Researcher: How does a nanobody grip a site where greasy side chains lie among lysines and other polar groups? The target is a 4'-phosphopantetheinyl transferase domain-containing protein from Saccharomycetales.

Target: MTNHIILGIGTDLIRLSRFTKIIQKNGLSSNYISKFSKRILNEKFELIKFDNFKQKNDINMCSKILTSSWSSKEALFKTLDLKDQKLFNFNQWYKINDINGKPIINNLDYIQSYPNEQFLLTLSDDGDYLTSIVLRIKKV

Starting nanobody: QLQLVESGGGLVQAGGSLRLSCTASGSTIANGWFRQGPGKEREFVAYINLKGGKKYYADSVKGRFTISRDNAKNTLYLQMNSLKSEDTAVYYCAAIPEDSPDGLVWGKGTRVTVSS

Predicted structure:
């Protein structure tokens, strides 16, 4: 019988328009947005998707990618112990979906250090609002 | 819907080699391999960015595994050399579709068993 314990829960609520305004103010192709996206998005799993829509000049999709990634990572950050919060970098974490299409959030270095932990992620949006909930669990 | 079909899995002795294939039904901008060993979480193995050709490998497989792609056949490969028992897993192909807002799309997996 496999048991799990809850180590933390975190949530974040954010407006899509926050990131849309940042993109519109600076220009999607600007050096500012290039640096901004690289600080937030994981190079392997998120940034390439952002850059693909950036190449298509799709501001709405670029904003969605930034918002969902940021909100998920803010929620995840709130589940971490203080020592791991101090080491936190947004772009080391990635949001992808599992084989069933459900969102997951992870960090290759973190899971190497904590092989019995996992994170459960869900997102919901309504109009301009997006919320993320992250549950940090440990297999015992 | 983008579909990914893996093949090439099987039983191989430690020290041996195996080549996995994954054929995609549509356009992708990046492809990769993940694996899930017995009782473990699914883990990253290798990844290729098709626009830049940049390749990434997990530390546990660097120097032993090589990811590649045949764009004409829309097929991703994973060449696995110097296999170890800890490489035993179900290997999943994953891809980022070119035209979808969704994240990774997954194949059904192919089983690799490395015996001592």
């Amino acid at each position: 019988m496999t048991n799990h314990i809850i180590l933390g829960i975190g949530t974040d609520l954010i407006r899509l328009s926050r990131f849309t305004k940042i993109i519109q103010k600076n220009g999607l192709s600007s050096n500012y947005i290039s640096k901004f996206s690289k600080r937030i998005l994981n190079e392997k799993f998120e940034l390439i998707k952002f850059d693909n829509f950036k190449q298509k000049n799709d501001i709405n999709m670029c904003s969605k990618i930034l918002t969902s990634s940021w909100s998920s990572k803010e929620a995840l950050f709130k589940t971490l112990d203080l020592k791991d919060q101090k080491l936190f970098n947004f772009n080391q974490w990635y949001k992808i979906n599992d084989i069933n299409g459900k969102p997951i959030i992870n960090n290759l270095d973190y899971i190497q250090s904590y092989p019995n932990e996992q994170f459960l992620l869900t997102l919901s949006d309504d109009g301009d609002y997006l919320t993320s909930i992250v549950l940090r669990i440990k297999k015992v | 819907q983008l579909q990914l079909v893996e093949s090439g899995g099987g039983l191989v002795q430690a020290g041996g080699s195996l080549r996995l294939s994954c054929t995609a039904s549509g356009s992708t901008i990046a492809n990769g391999w993940f694996r899930q060993g017995p009782g473990k979480e699914r883990e990253f193995v290798a990844y290729i960015n098709l626009k830049g050709g940049k390749k990434y490998y997990a530390d546990s497989v660097k120097g032993r595994f090589t990811i590649s792609r045949d764009n004409a056949k829309n097929t991703l490969y994973l060449q696995m050399n110097s296999l170890k028992s800890e490489d035993t897993a179900v290997y999943y192909c994953a891809a980022i579709p070119e035209d979808s807002p969704d994240g990774l799309v997954w194949g059904k997996g192919t089983r690799v068993t490395v015996s001592s």

Modeller: It has to cover hydrophobic surface while leaving polar groups with partners or water. All structures and binding effects here are predicted, not measured. Numbering runs sequentially along each chain, without an antibody scheme.

Researcher: Binder Ala30, in the first binding loop, CDR1, grazes the target's helical Ile48. What does A30L do?

Modeller: It is predicted to diminish binding. No reliable pose emerges, but leucine may be too bulky so near the helix.

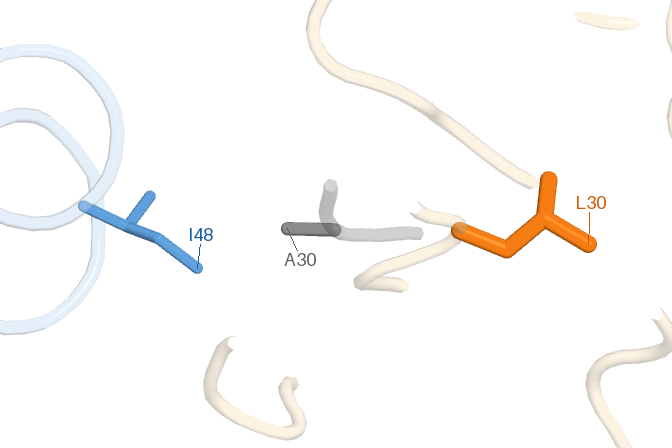
A30L beside target Ile48, with the old side chain gray, the new one orange and the target blue. These views use one predicted model apiece and draw its polar contacts as dashes; the discussion ignores those that don't recur across predictions.

Researcher: Its neighbour Ile29 rests against target Ile48 and Asn52. How about I29Y?

Modeller: That variant scores below the start. Its placement is uncertain, though an aromatic ring may fit poorly where a compact, branched side chain sat.

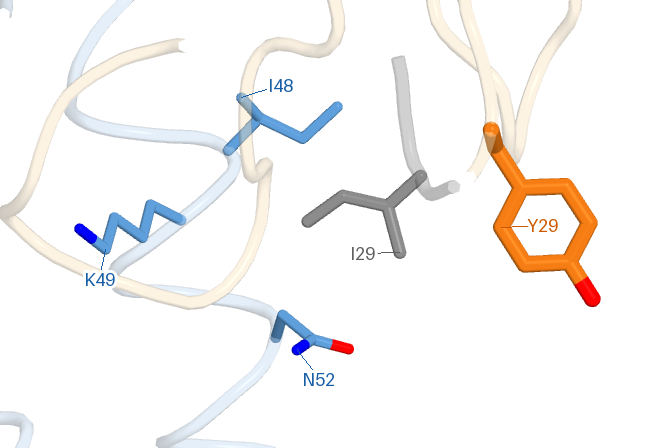
I29Y laid onto the earlier pose, with target Ile48, Lys49 and Asn52.

Researcher: In CDR3, binder Glu98 makes backbone hydrogen bonds with target Asn52 and Lys56. And E98Q?

Modeller: The substitution is predicted to be harmful, and leaves no dependable pose. Glutamine keeps the size but loses the charge, so attraction to nearby target lysines may matter.

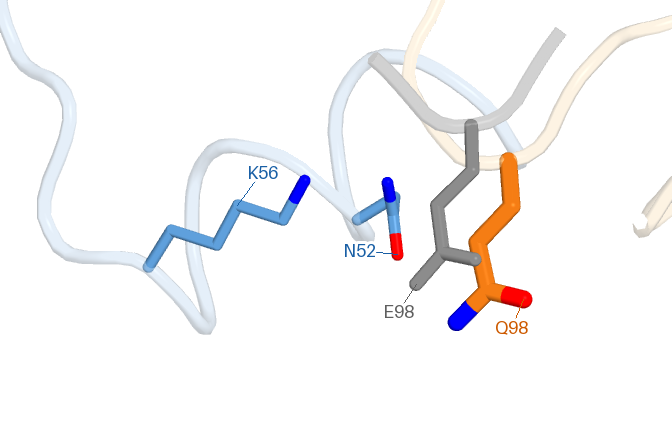
E98Q with target Asn52 and Lys56.

Researcher: Binder Tyr56, just past CDR2, lies against target loop residues Glu43 and Lys44, hydrogen-bonding to the glutamate. What follows from Y56W?

Modeller: It is predicted to boost binding and becomes the incumbent, the design that further substitutions build on. Tryptophan touches both residues without the hydrogen bond, while binder Phe44 loses contact with target Phe45. The broader ring probably compensates by covering more of the carbon stems of those charged side chains.

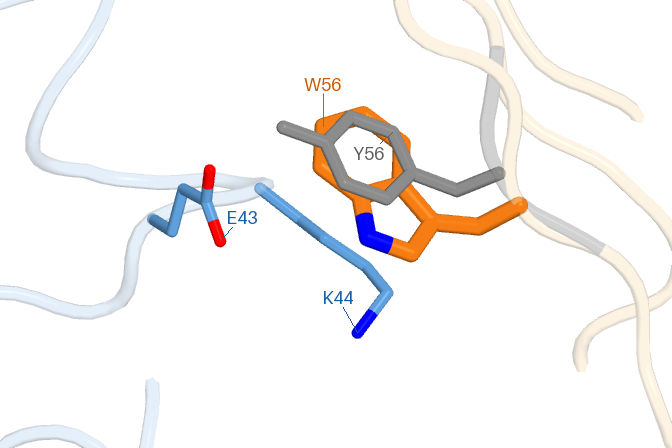
Y56W with target Glu43 and Lys44.

Researcher: Binder Lys51, in CDR2, hydrogen-bonds to target Asn52 and Gln55, and binder Ile96, in CDR3, touches target Phe45. What about K51I with I96V?

Modeller: The pair scores far below the incumbent, with no trustworthy pose. Lost hydrogen bonds or reduced hydrophobic bulk could be responsible, and the two cannot be separated.

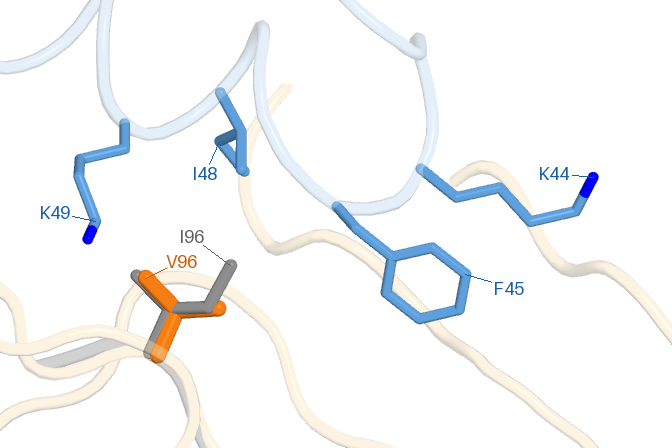
I96V with target Lys44, Phe45, Ile48 and Lys49.

Researcher: Binder Asp99, in CDR3, forms a salt bridge with target Lys56. How does D99N fare?

Modeller: It is predicted to be harmless but no advance, so Asp99 stays. Asparagine hydrogen-bonds to the same lysine, and binder Arg42 gains contact with target Ile99. A neutral polar partner apparently suffices here.

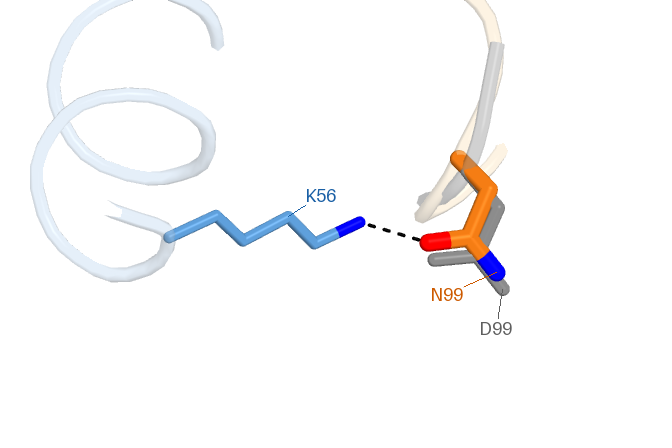
D99N with target Lys56.

Researcher: What does I29K do where the binder's isoleucine meets target Ile48 and Asn52?

Modeller: It is predicted to destabilize the complex greatly. The pose is unresolved, but a positive charge plausibly suits neither the hydrophobic contact nor a helix already bearing lysines.

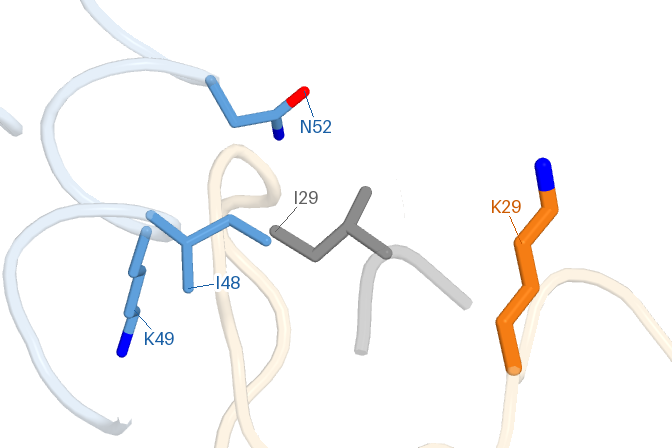
I29K laid onto the earlier pose, with target Ile48, Lys49 and Asn52.

Researcher: Binder Lys51 bonds to target Asn52 and Gln55, while binder Asp102, in CDR3, makes a backbone hydrogen bond with target Lys49. And K51N with D102G?

Modeller: This variant is predicted to bind much more weakly and cannot be placed reliably. Asparagine may lack lysine's reach, and glycine removes a charge and may loosen the loop. Either could account for it.

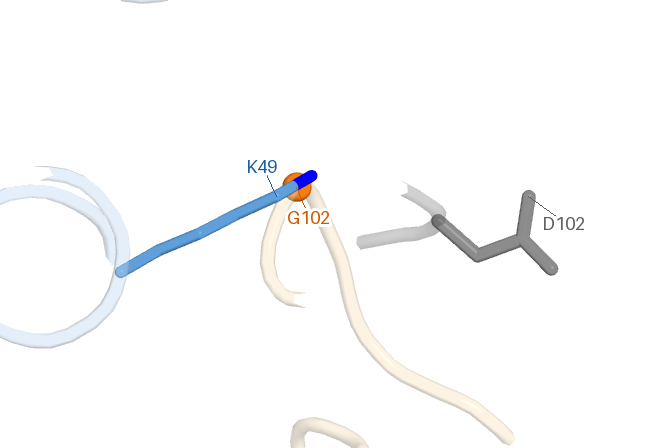
D102G laid onto the earlier pose, with target Lys49.

Researcher: Binder Tyr47, at the edge of CDR2, contacts target Lys44 and Phe45 and hydrogen-bonds to that lysine's backbone. What about Y47F?

Modeller: It is predicted to stabilize the complex and joins Trp56 in the incumbent. The ring keeps both contacts without the bond. Binder Phe44 regains target Phe45, and binder Ile96 reaches target Ile48, suggesting that the surfaces settle closer without the hydroxyl.

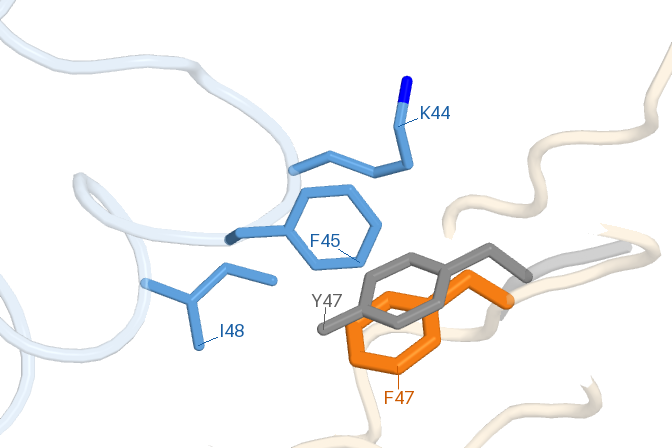
Y47F with target Lys44, Phe45 and Ile48.

Researcher: Binder Ser100, in CDR3, only brushes the target's helical Phe53. What happens with S100F?

Modeller: It scores below the incumbent. The new ring finds no lasting target contact, so it probably leaves hydrophobic surface exposed for no return.

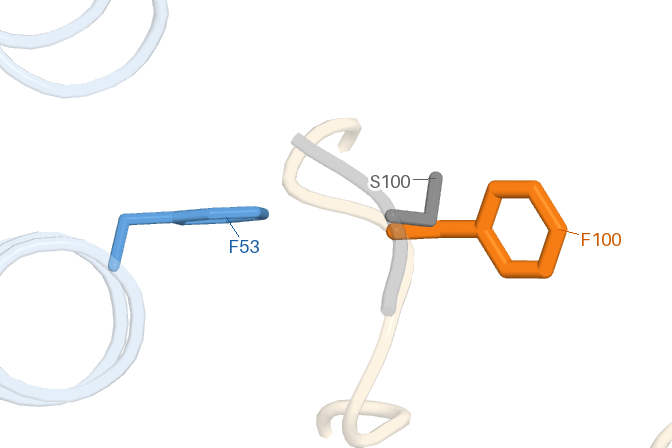
S100F with target Phe53.

Researcher: Binder Asn31, in CDR1, has no persistent contact with the target. And N31M?

Modeller: It is predicted to be helpful and is carried forward. Methionine has no persistent target contact either, so the contacts do not explain the gain.

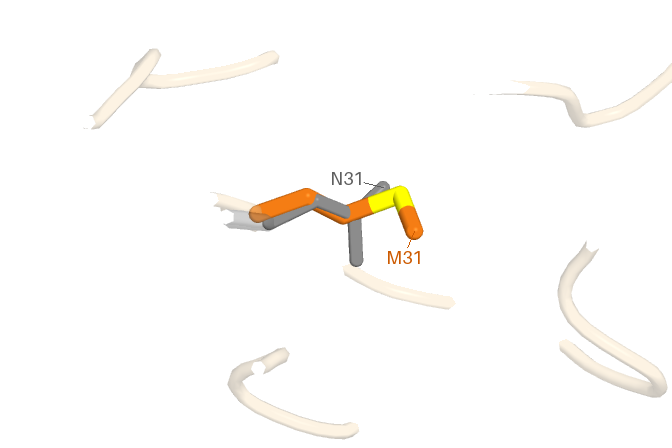
N31M, with no target residue close enough to draw.

Researcher: Binder Phe47 sits against target Lys44 and Phe45. With Met31 present, what does the reversal F47Y do?

Modeller: It is predicted to diminish binding, so Phe47 stays. The bond to the target's Lys44 backbone returns, but binder Lys51 loses its bond to target Asn52, and binder Ile96 loses target Ile48. Accommodating the hydroxyl seems to cost more than its bond provides.

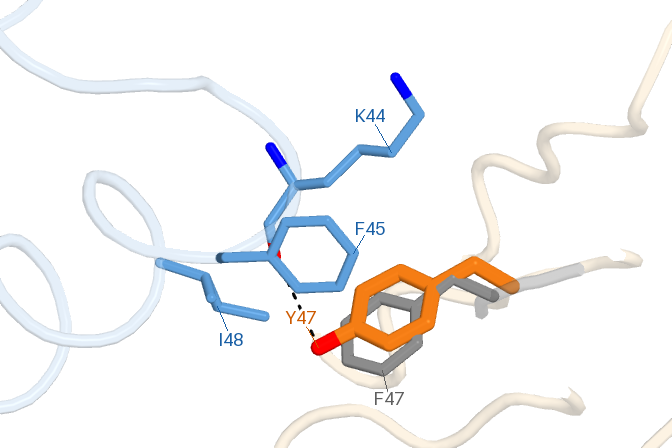
F47Y with target Lys44, Phe45 and Ile48.

Researcher: Binder Glu98 has backbone bonds with target Asn52 and Lys56, and binder Asp99 pairs with that lysine's charge. How about E98R with D99Q?

Modeller: Together they score far below the incumbent. The nanobody adopts a different pose, its Arg98 hydrogen-bonding to target Asn3 and its Gln99 lacking a stable partner. Turning an acidic pair net positive may repel the target's lysines, though neither substitution is isolated.

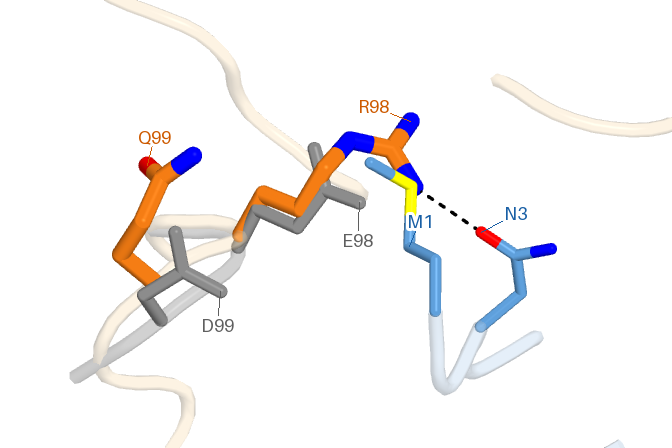
E98R and D99Q, the old binder laid onto the new pose, with target Met1 and Asn3.

Researcher: Binder Ile29 contacts target Ile48 and Asn52, and binder Gly103, in CDR3, skims target Lys49 and Asn97. What of I29W with G103Q?

Modeller: The pair is predicted to be very harmful, and no convincing pose results. Both add bulk near the target, so crowding at either position is plausible.

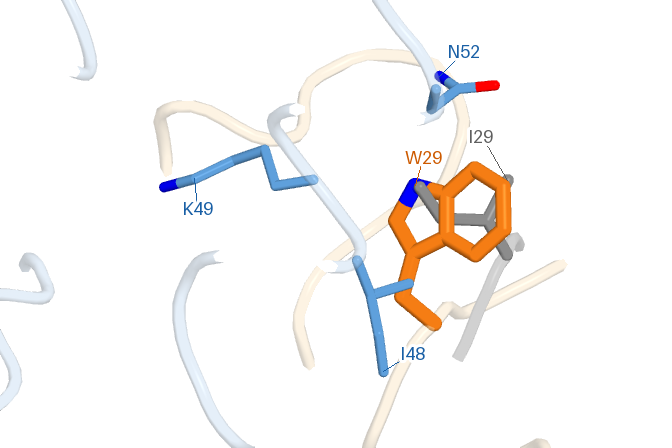
I29W with target Ile48, Lys49 and Asn52.

Researcher: Binder Trp56 now lies against target Glu43, Lys44 and Ile48. What does the reversal W56Y do?

Modeller: That variant is predicted to bind more weakly, so Trp56 stays. Tyrosine restores the hydrogen bond to target Glu43 and still touches target Lys44, but both it and binder Ile96 lose target Ile48. Coverage again appears to outweigh a hydroxyl's bond.

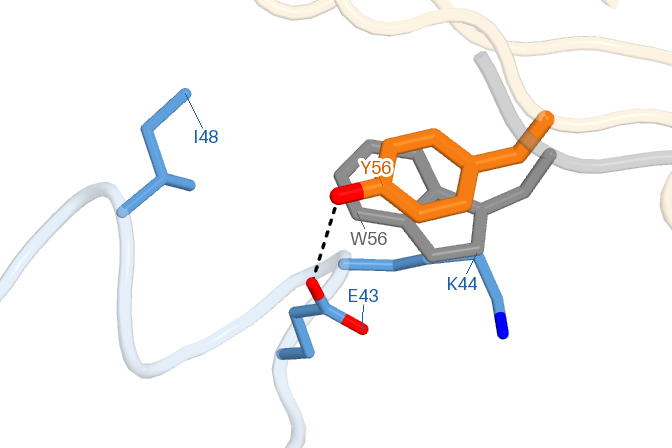
W56Y with target Glu43, Lys44 and Ile48.

Researcher: Binder Ser100 lightly touches target Lys49 and Phe53. Its neighbour Pro101 contacts target Met61 and makes a backbone hydrogen bond with target Lys49. And S100T with P101G?

Modeller: This variant is predicted to bind more tightly and becomes the incumbent. Threonine just grazes target Phe53, while glycine keeps the backbone bond and gives up target Met61. These contacts do not explain the gain. The loop may sit with less strain, but neither substitution can be credited alone.

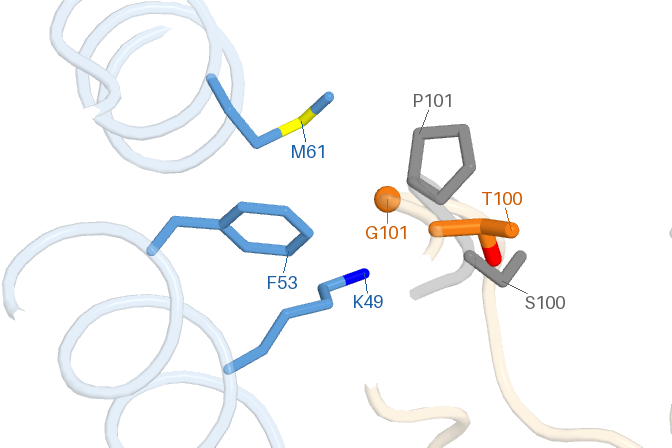
S100T and P101G with target Lys49, Phe53 and Met61.

Researcher: Which design ranks highest overall?

Modeller: The one carrying N31M, Y47F, Y56W, S100T and P101G. It scores far above the start, and its interface is predicted with confidence.

Final nanobody: QLQLVESGGGLVQAGGSLRLSCTASGSTIAMGWFRQGPGKEREFVAFINLKGGKKWYADSVKGRFTISRDNAKNTLYLQMNSLKSEDTAVYYCAAIPEDTGDGLVWGKGTRVTVSS

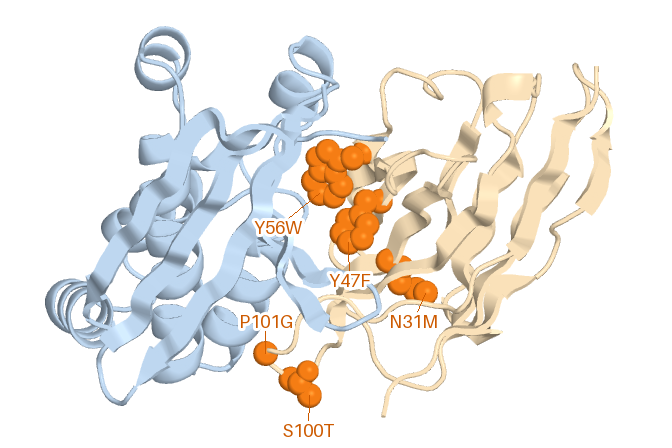
The final complex, target pale blue and binder pale orange, with side chains that differ from the start as orange spheres.

Researcher: What does this target want from a binder?

Modeller: The predictions favor a hydrophobic centre, with binder Phe34, Phe44, Phe47 and Ile96 around target Phe45, and binder Ile29, Ala30, Trp56 and Ile96 against target Ile48. At binder positions 47 and 56, they prefer phenylalanine and tryptophan respectively, despite tyrosine's hydrogen bonds.

Around that centre they favor polar partners: binder Lys51 for target Gln55, binder Lys54 for target Glu43, and an acidic binder Glu98 with aspartate or asparagine at 99 near target Lys56. Backbone hydrogen bonds tie CDR3 to the target's helix, while binder Leu104 and Trp106 meet the strand around target Asn97. Binder Met31 and the Thr100–Gly101 pair are also favored, for unclear reasons.

On the binder, the predictions argue against tyrosine or lysine at 29, leucine at 30, phenylalanine at 100 and losing the charge at 98. Replacing its Lys51 also looks risky, although that evidence comes only from paired substitutions.